# Editing a minibinder against a rubrerythrin domain protein

The starting design is a 70-residue helical minibinder that lays its third and fourth helices, and the loop between them, against a rubrerythrin diiron-binding domain-containing protein from Actinomycetota.

Target sequence: MTKTPTFIPLLNSVSRAETAAGAAFTAWAQTTTDKRLAKTLRLVAMRESEHGIAFAKRMLELNSEVYDDGLDFTAELTKVVASKRSDLSKMKALGFNKSNPTPDIFDAFFRDKSIDPTTGALLGRYICEERDTGRLLRTEHDRLHAAEKKRKARGNR

Starting binder: SRRERAEREADLVRDILKRYFGIDSSEAYRELVEIFLGPDVTKDLFHVLIRNGLDIDQIVMVAALLQQAR

Predicted starting complex, target first:
Amino acid sequence: MTKTPTFIPLLNSVSRAETAAGAAFTAWAQTTTDKRLAKTLRLVAMRESEHGIAFAKRMLELNSEVYDDGLDFTAELTKVVASKRSDLSKMKALGFNKSNPTPDIFDAFFRDKSIDPTTGALLGRYICEERDTGRLLRTEHDRLHAAEKKRKARGNR
Amino acid sequence: SRRERAEREADLVRDILKRYFGIDSSEAYRELVEIFLGPDVTKDLFHVLIRNGLDIDQIVMVAALLQQAR
């Protein structure tokens, strides 16, 4: 048998993180009182959950199974989302208050010539959806931040 | 040694931040070494990456890239 594909750790890390993120964002959508944010979180949660399943399925197709790979940021994600913080504070704690760094991180994955067309198609859709998710959540952060700024200005009167 | 392993891990993270995110983290390198020597690597690394401007989805990618690089 040939060697395990070099991209298996990538698929594994995405599958595990997305599965936990899907659960966390589902709970957040149910907890928040902001109806617009709740709608966005339901879409994000659905995307994250679907990514978790899709990457796990691709691993099985490649004769691999999801495994514990050590560094697991899902505990931190879950702690932030489950906390009693405001929605704005949660978004800041998850990094949605800042501009994204350079966009070419996902292009580096496409340079791996060992990635087969089926895996490549999955990665391409995932990357597009993740970029859009980041945009949507930053938009919601900016809206909530502006509303808080207006509320503070009124309170100073 | 434990310190040598921590330095290798810190180097990998620094290289990932520079190559894929365009972040020069020379000042963060010593903090990264101390993180990998400490008891709460995942928690402390998460907070450093947030401070460097990454969001949770990008932090997941750093974890994936680190696993691939090992």

Binder residues from helices 3 and 4 surround the target's F73, while helices 1 and 4 cover the target's I105. In the connecting loop, the binder's D55 forms a salt bridge with the target's R138.

All structures and binding effects here are computed rather than measured, and may be mistaken. Each variant is compared with the baseline, the best design up to that point.

## G53V+D57T

The binder's loop residue G53 grazes the target's K98 and P101, and its D57 sits near the like charges of the target's E18, E48 and E130. Computed binding drops sharply, and the variant finds no reliable pose. Removing an acid there looks harmless, so suspicion falls on the lost glycine, though this pair cannot separate the two.

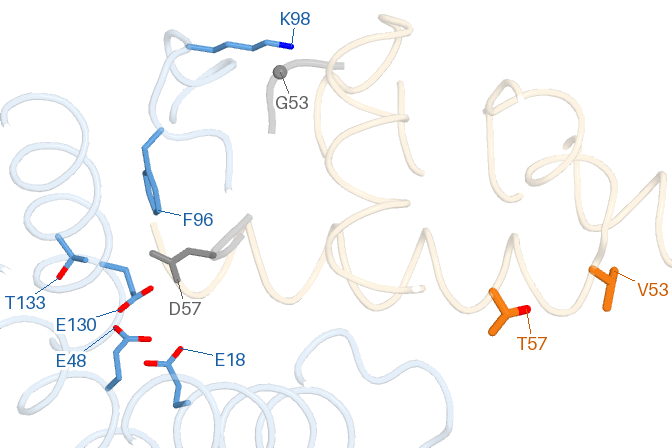
G53V+D57T on the baseline's pose near target E18, E48, K98 and E130, with old side chains gray, new ones orange and target residues blue. In every panel, a dashed line is a polar contact in that particular model; some don't hold up in repeat predictions, and the text doesn't count them.

## L54A

The binder's L54, also in the loop, only brushes the target's L94 and G95. Computed binding stays about level, and the baseline stands. Alanine still skims G95, and the leucine side chain apparently contributes little.

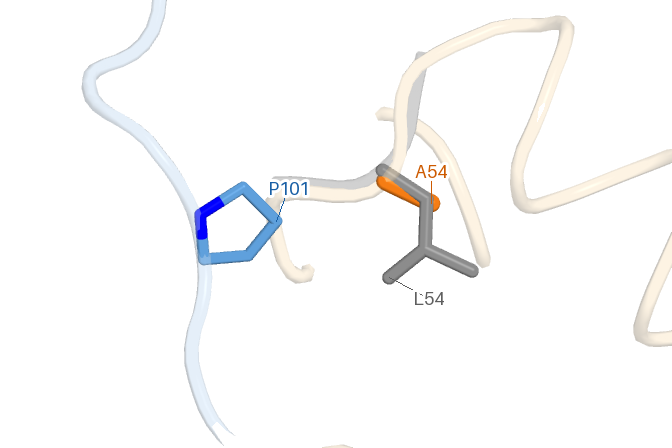
L54A with the target's P101.

## R51W+G53I

The binder's R51 hydrogen-bonds through its backbone to the target's K98, which G53 also grazes. The pair is predicted to weaken binding severely, leaving no dependable pose. Either bulky replacement could be responsible, though glycine 53 is again among the losses.

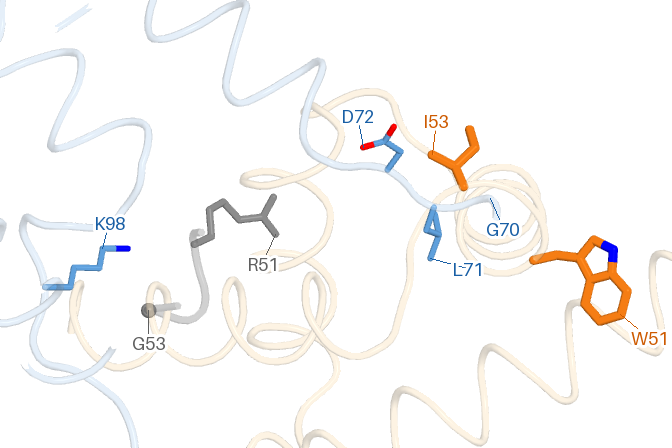
R51W+G53I on the baseline's pose, with target G70, L71, D72 and K98.

## D55K

Besides pairing with the target's R138, the binder's D55 rests against target G95 and F96. With lysine, computed binding goes down. The salt bridge disappears, as does the backbone hydrogen bond between the binder's I56 and the target's L94. Putting a positive charge near an arginine probably unsettles this stretch.

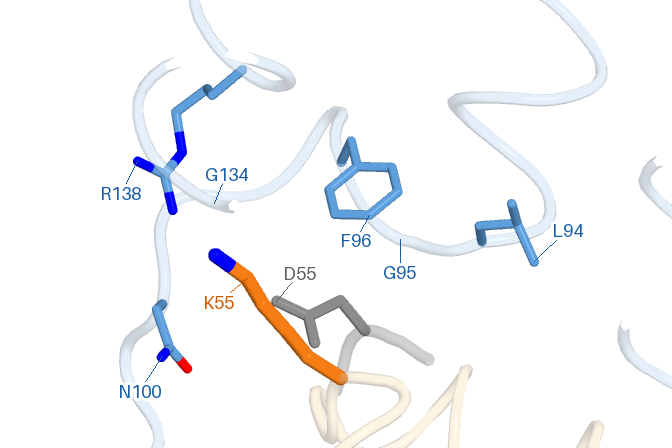
D55K among target L94, G95, F96 and R138.

## L54F+Q58E

Both binder residues are peripheral, L54 near the target's L94 and G95, and Q58 near its N100 and P101. Predicted binding is essentially unchanged, so neither edit is kept. Both replacements make only glancing contact, which probably explains the tolerance.

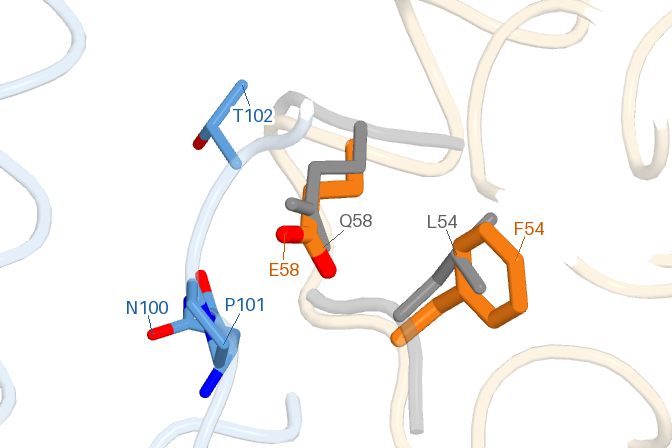
L54F+Q58E beside target N100, P101 and T102.

## L45V

The binder's L45, on helix 3, leans on the target's F73. Shortening it is predicted to weaken binding. Valine still reaches the ring, but contacts shift along helix 4: binder I56 loses its packing against target L94, and binder Q67 its hydrogen bond to target D69, while others form. The smaller, branched side chain may change how the helices sit together.

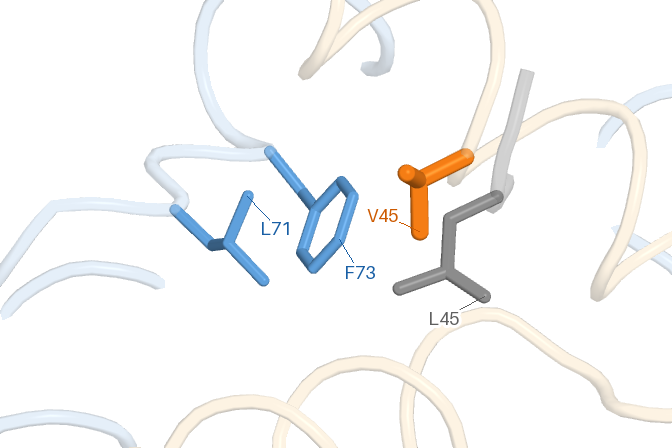
L45V with target L71 and F73.

## L54M+L65A

The binder's L54 is marginal, but its L65, on helix 4, lies against the target's I105 and F109. Computed binding hardly moves, and the baseline is retained. Methionine stays peripheral and alanine only just reaches F109, suggesting that the leucine's packing at 65 is dispensable here.

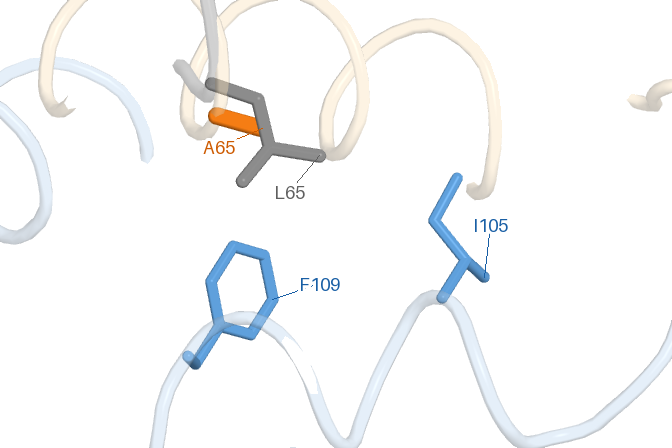
L65A with target I105 and F109.

## G53D

Here the binder's G53, beside the target's K98 and P101, changes alone. Computed binding falls steeply, with no convincing pose. Since valine and isoleucine accompanied the same result, the loop probably needs either glycine's backbone freedom or the space left by having no side chain.

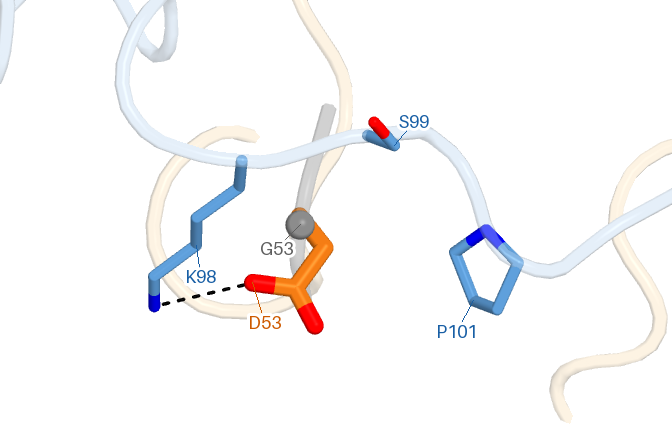
G53D near target K98, S99 and P101.

## I50Y+G53W

The binder's I50 contacts the target's L94 and makes a backbone hydrogen bond to target K98, next to the binder's G53. A large loss of binding is predicted, and no pose is trustworthy. Replacing the glycine could account for it all, so we learn little about tyrosine at 50.

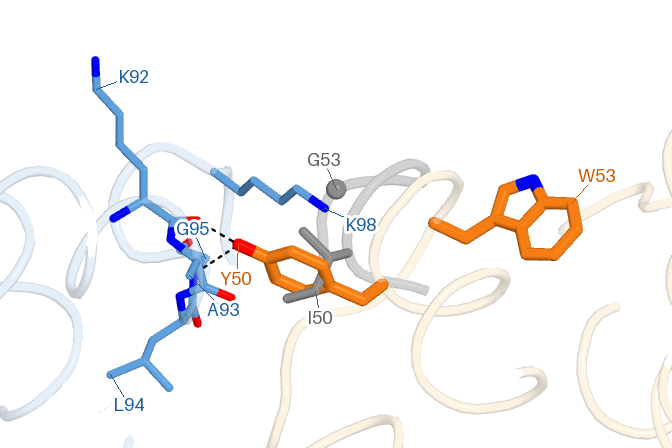
I50Y+G53W with target A93, L94, G95 and K98.

## K43I+F46M

On binder helix 3, K43 lies against the target's E76, and F46 against both F73 and E76. Computed binding goes down heavily, and the complex has no well-defined pose. The pair removes a positive charge beside an acid and an aromatic ring beside another; either loss could matter.

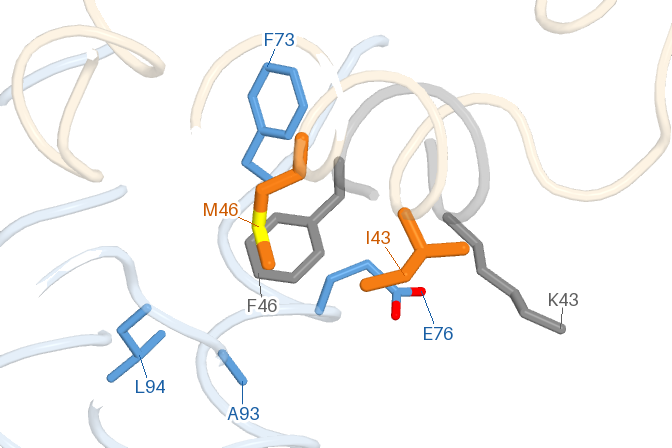
K43I+F46M with target F73, E76, A93 and L94.

## I56Y+V60I

The binder's I56 sits among the target's L77, L94 and F96, and V60, a turn along helix 4, meets the target's A17. Together the edits are predicted to strengthen binding greatly, and this variant becomes the baseline.

Tyrosine keeps the backbone hydrogen bond to target L94 and reaches target F73, while isoleucine stays on A17. Farther along, binder A64 and Q67 engage the target's S13. The larger side chains probably fill this hydrophobic surface better, but neither edit can be credited alone.

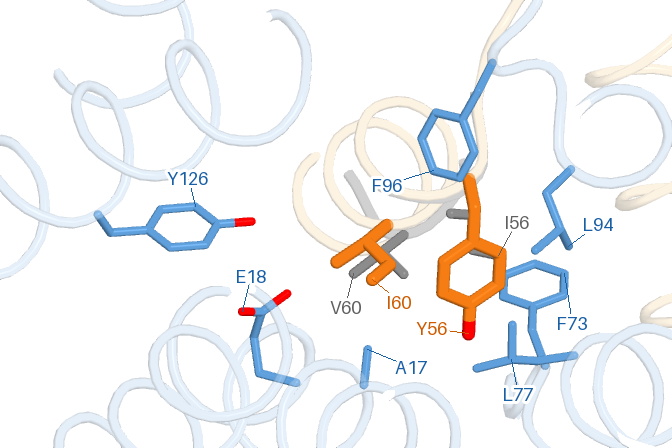
I56Y+V60I among target A17, F73, L77, L94 and F96.

## A64I

The binder's A64 now makes a backbone hydrogen bond to the target's S13. Isoleucine sends computed binding down. It packs against target S13 and V14, but that hydrogen bond goes, and binder Q67 loses its contact with S13 and a hydrogen bond to target D69. The added bulk may prop the helix away from the surface.

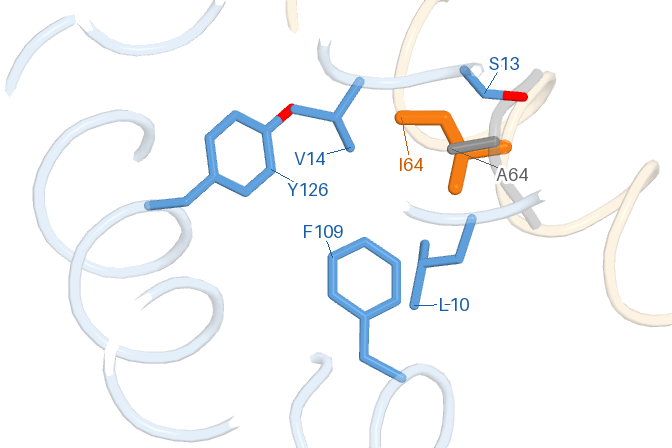
A64I with target L10, S13 and V14.

## T42S

The binder's T42, on helix 3, touches the target's F73. Computed binding goes up with serine, which joins I56Y+V60I in the baseline. S42 keeps the F73 contact, packs against target D72 and hydrogen-bonds to its backbone. Dropping the methyl group plausibly lets the hydroxyl approach that loop.

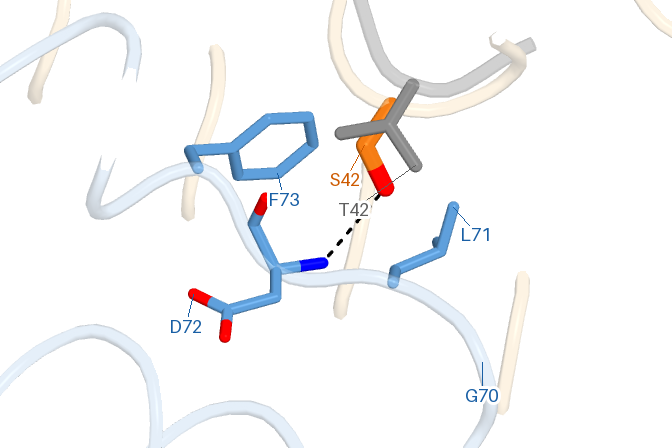
T42S beside target L71, D72 and F73.

## I59T+Q67A

The binder's I59 rests on the target's F73, while its Q67 contacts target P9 and S13 and hydrogen-bonds to D69. This combination is predicted to weaken binding. Threonine still meets F73, but alanine retains only P9. The lost hydrogen bonds are a likely cost, though a more polar neighbor for F73 may also contribute.

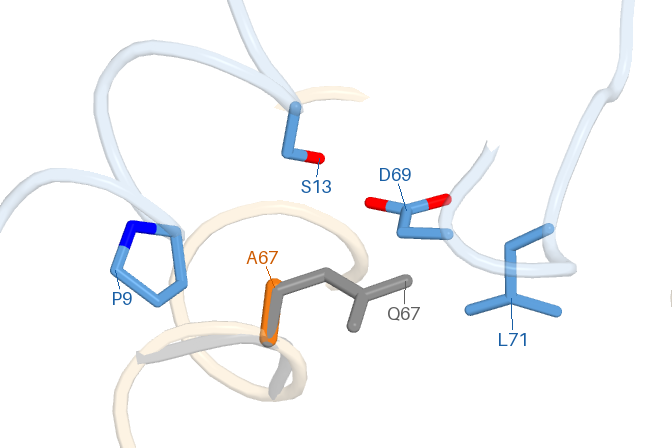
Q67A with target P9, S13 and D69.

## L65Y

In this baseline, the binder's L65 packs against the target's A108 and F109. Predicted binding declines with tyrosine. The ring only skims A108, and binder M61 loses target F109. Given that alanine was tolerated earlier, poor accommodation of the ring seems likelier than a need for leucine.

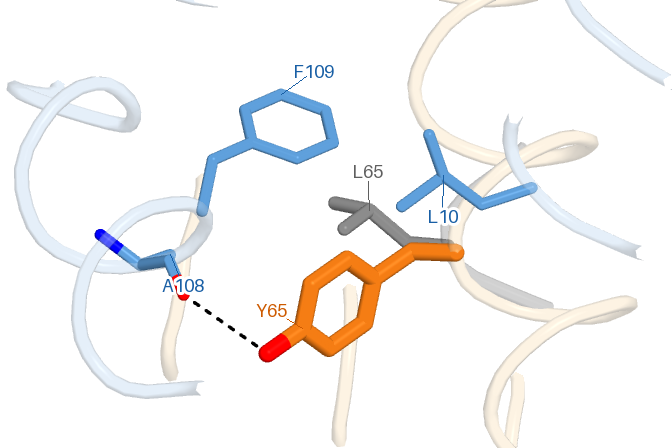
L65Y with target L10, A108 and F109.

## D57N

The binder's D57 remains close to the target's acidic E48 and E130. Neutralizing it leaves computed binding much the same, and aspartate stays. Asparagine makes only light contacts, so the apparent repulsion may cost little. That also points further toward the glycine edit in G53V+D57T.

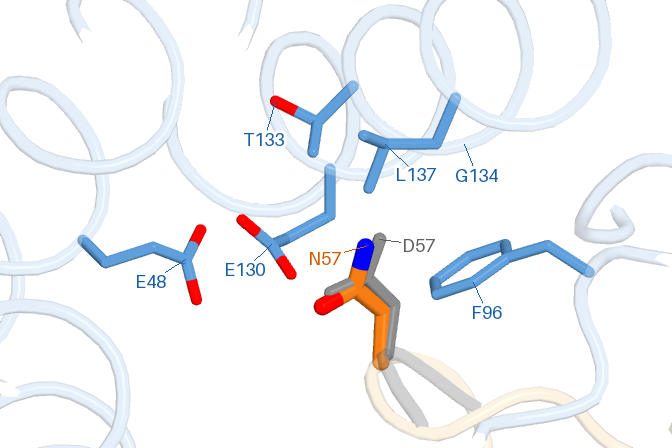
D57N among target E48, F96, E130 and T133.

## L66Y+Q67A

The binder's L66 just brushes the target's L71, and Q67 holds the target's D69 through hydrogen bonds. Computed binding goes down. Tyrosine packs against L71, but alanine again gives up S13 and D69. Both variants containing Q67A lose ground, which implicates the glutamine without isolating it.

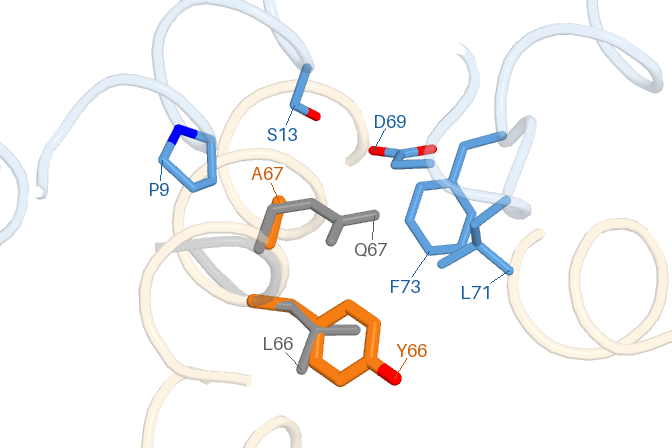
L66Y+Q67A with target P9, S13, D69 and L71.

## The final design and what the target favors

The best design carries T42S+I56Y+V60I. It has a confidently modelled interface and is predicted to bind far more strongly than the start.

Final binder: SRRERAEREADLVRDILKRYFGIDSSEAYRELVEIFLGPDVSKDLFHVLIRNGLDYDQIIMVAALLQQAR

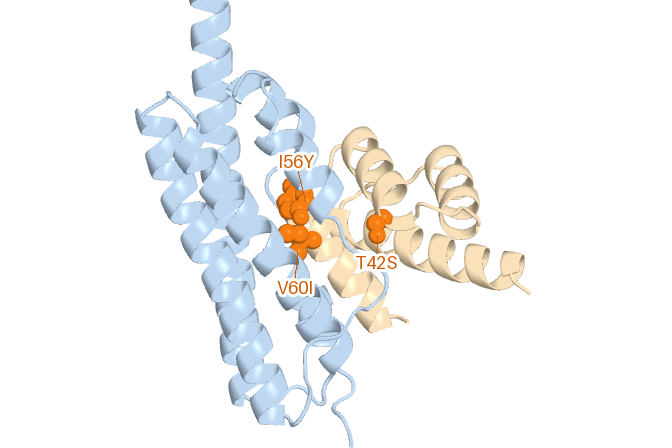
The final complex, with the target pale blue, the binder pale orange and side chains that differ from the start as orange spheres.

The predictions favor a hydrophobic core against the target's A17, F73, L77, L94 and F96. The binder supplies it with F46, I50, I59 and especially the pairing of aromatic Y56 with branched I60. Leucine is preferred to valine at binder position 45, and K43 and F46 are best not replaced together.

Around that core, the models favor polar partners for the target's loops and charges: binder S42 for the backbone of D72, an acid at 55 for R138 and, less certainly, Q67 for D69. Binder position 53 is best left as glycine, and position 64 small. Position 54 tolerates varied nonpolar side chains, and 57 accepts aspartate or asparagine. The changes the predictions argue against most directly are a side chain at 53, a positive charge at 55 and added bulk at 64 or 65.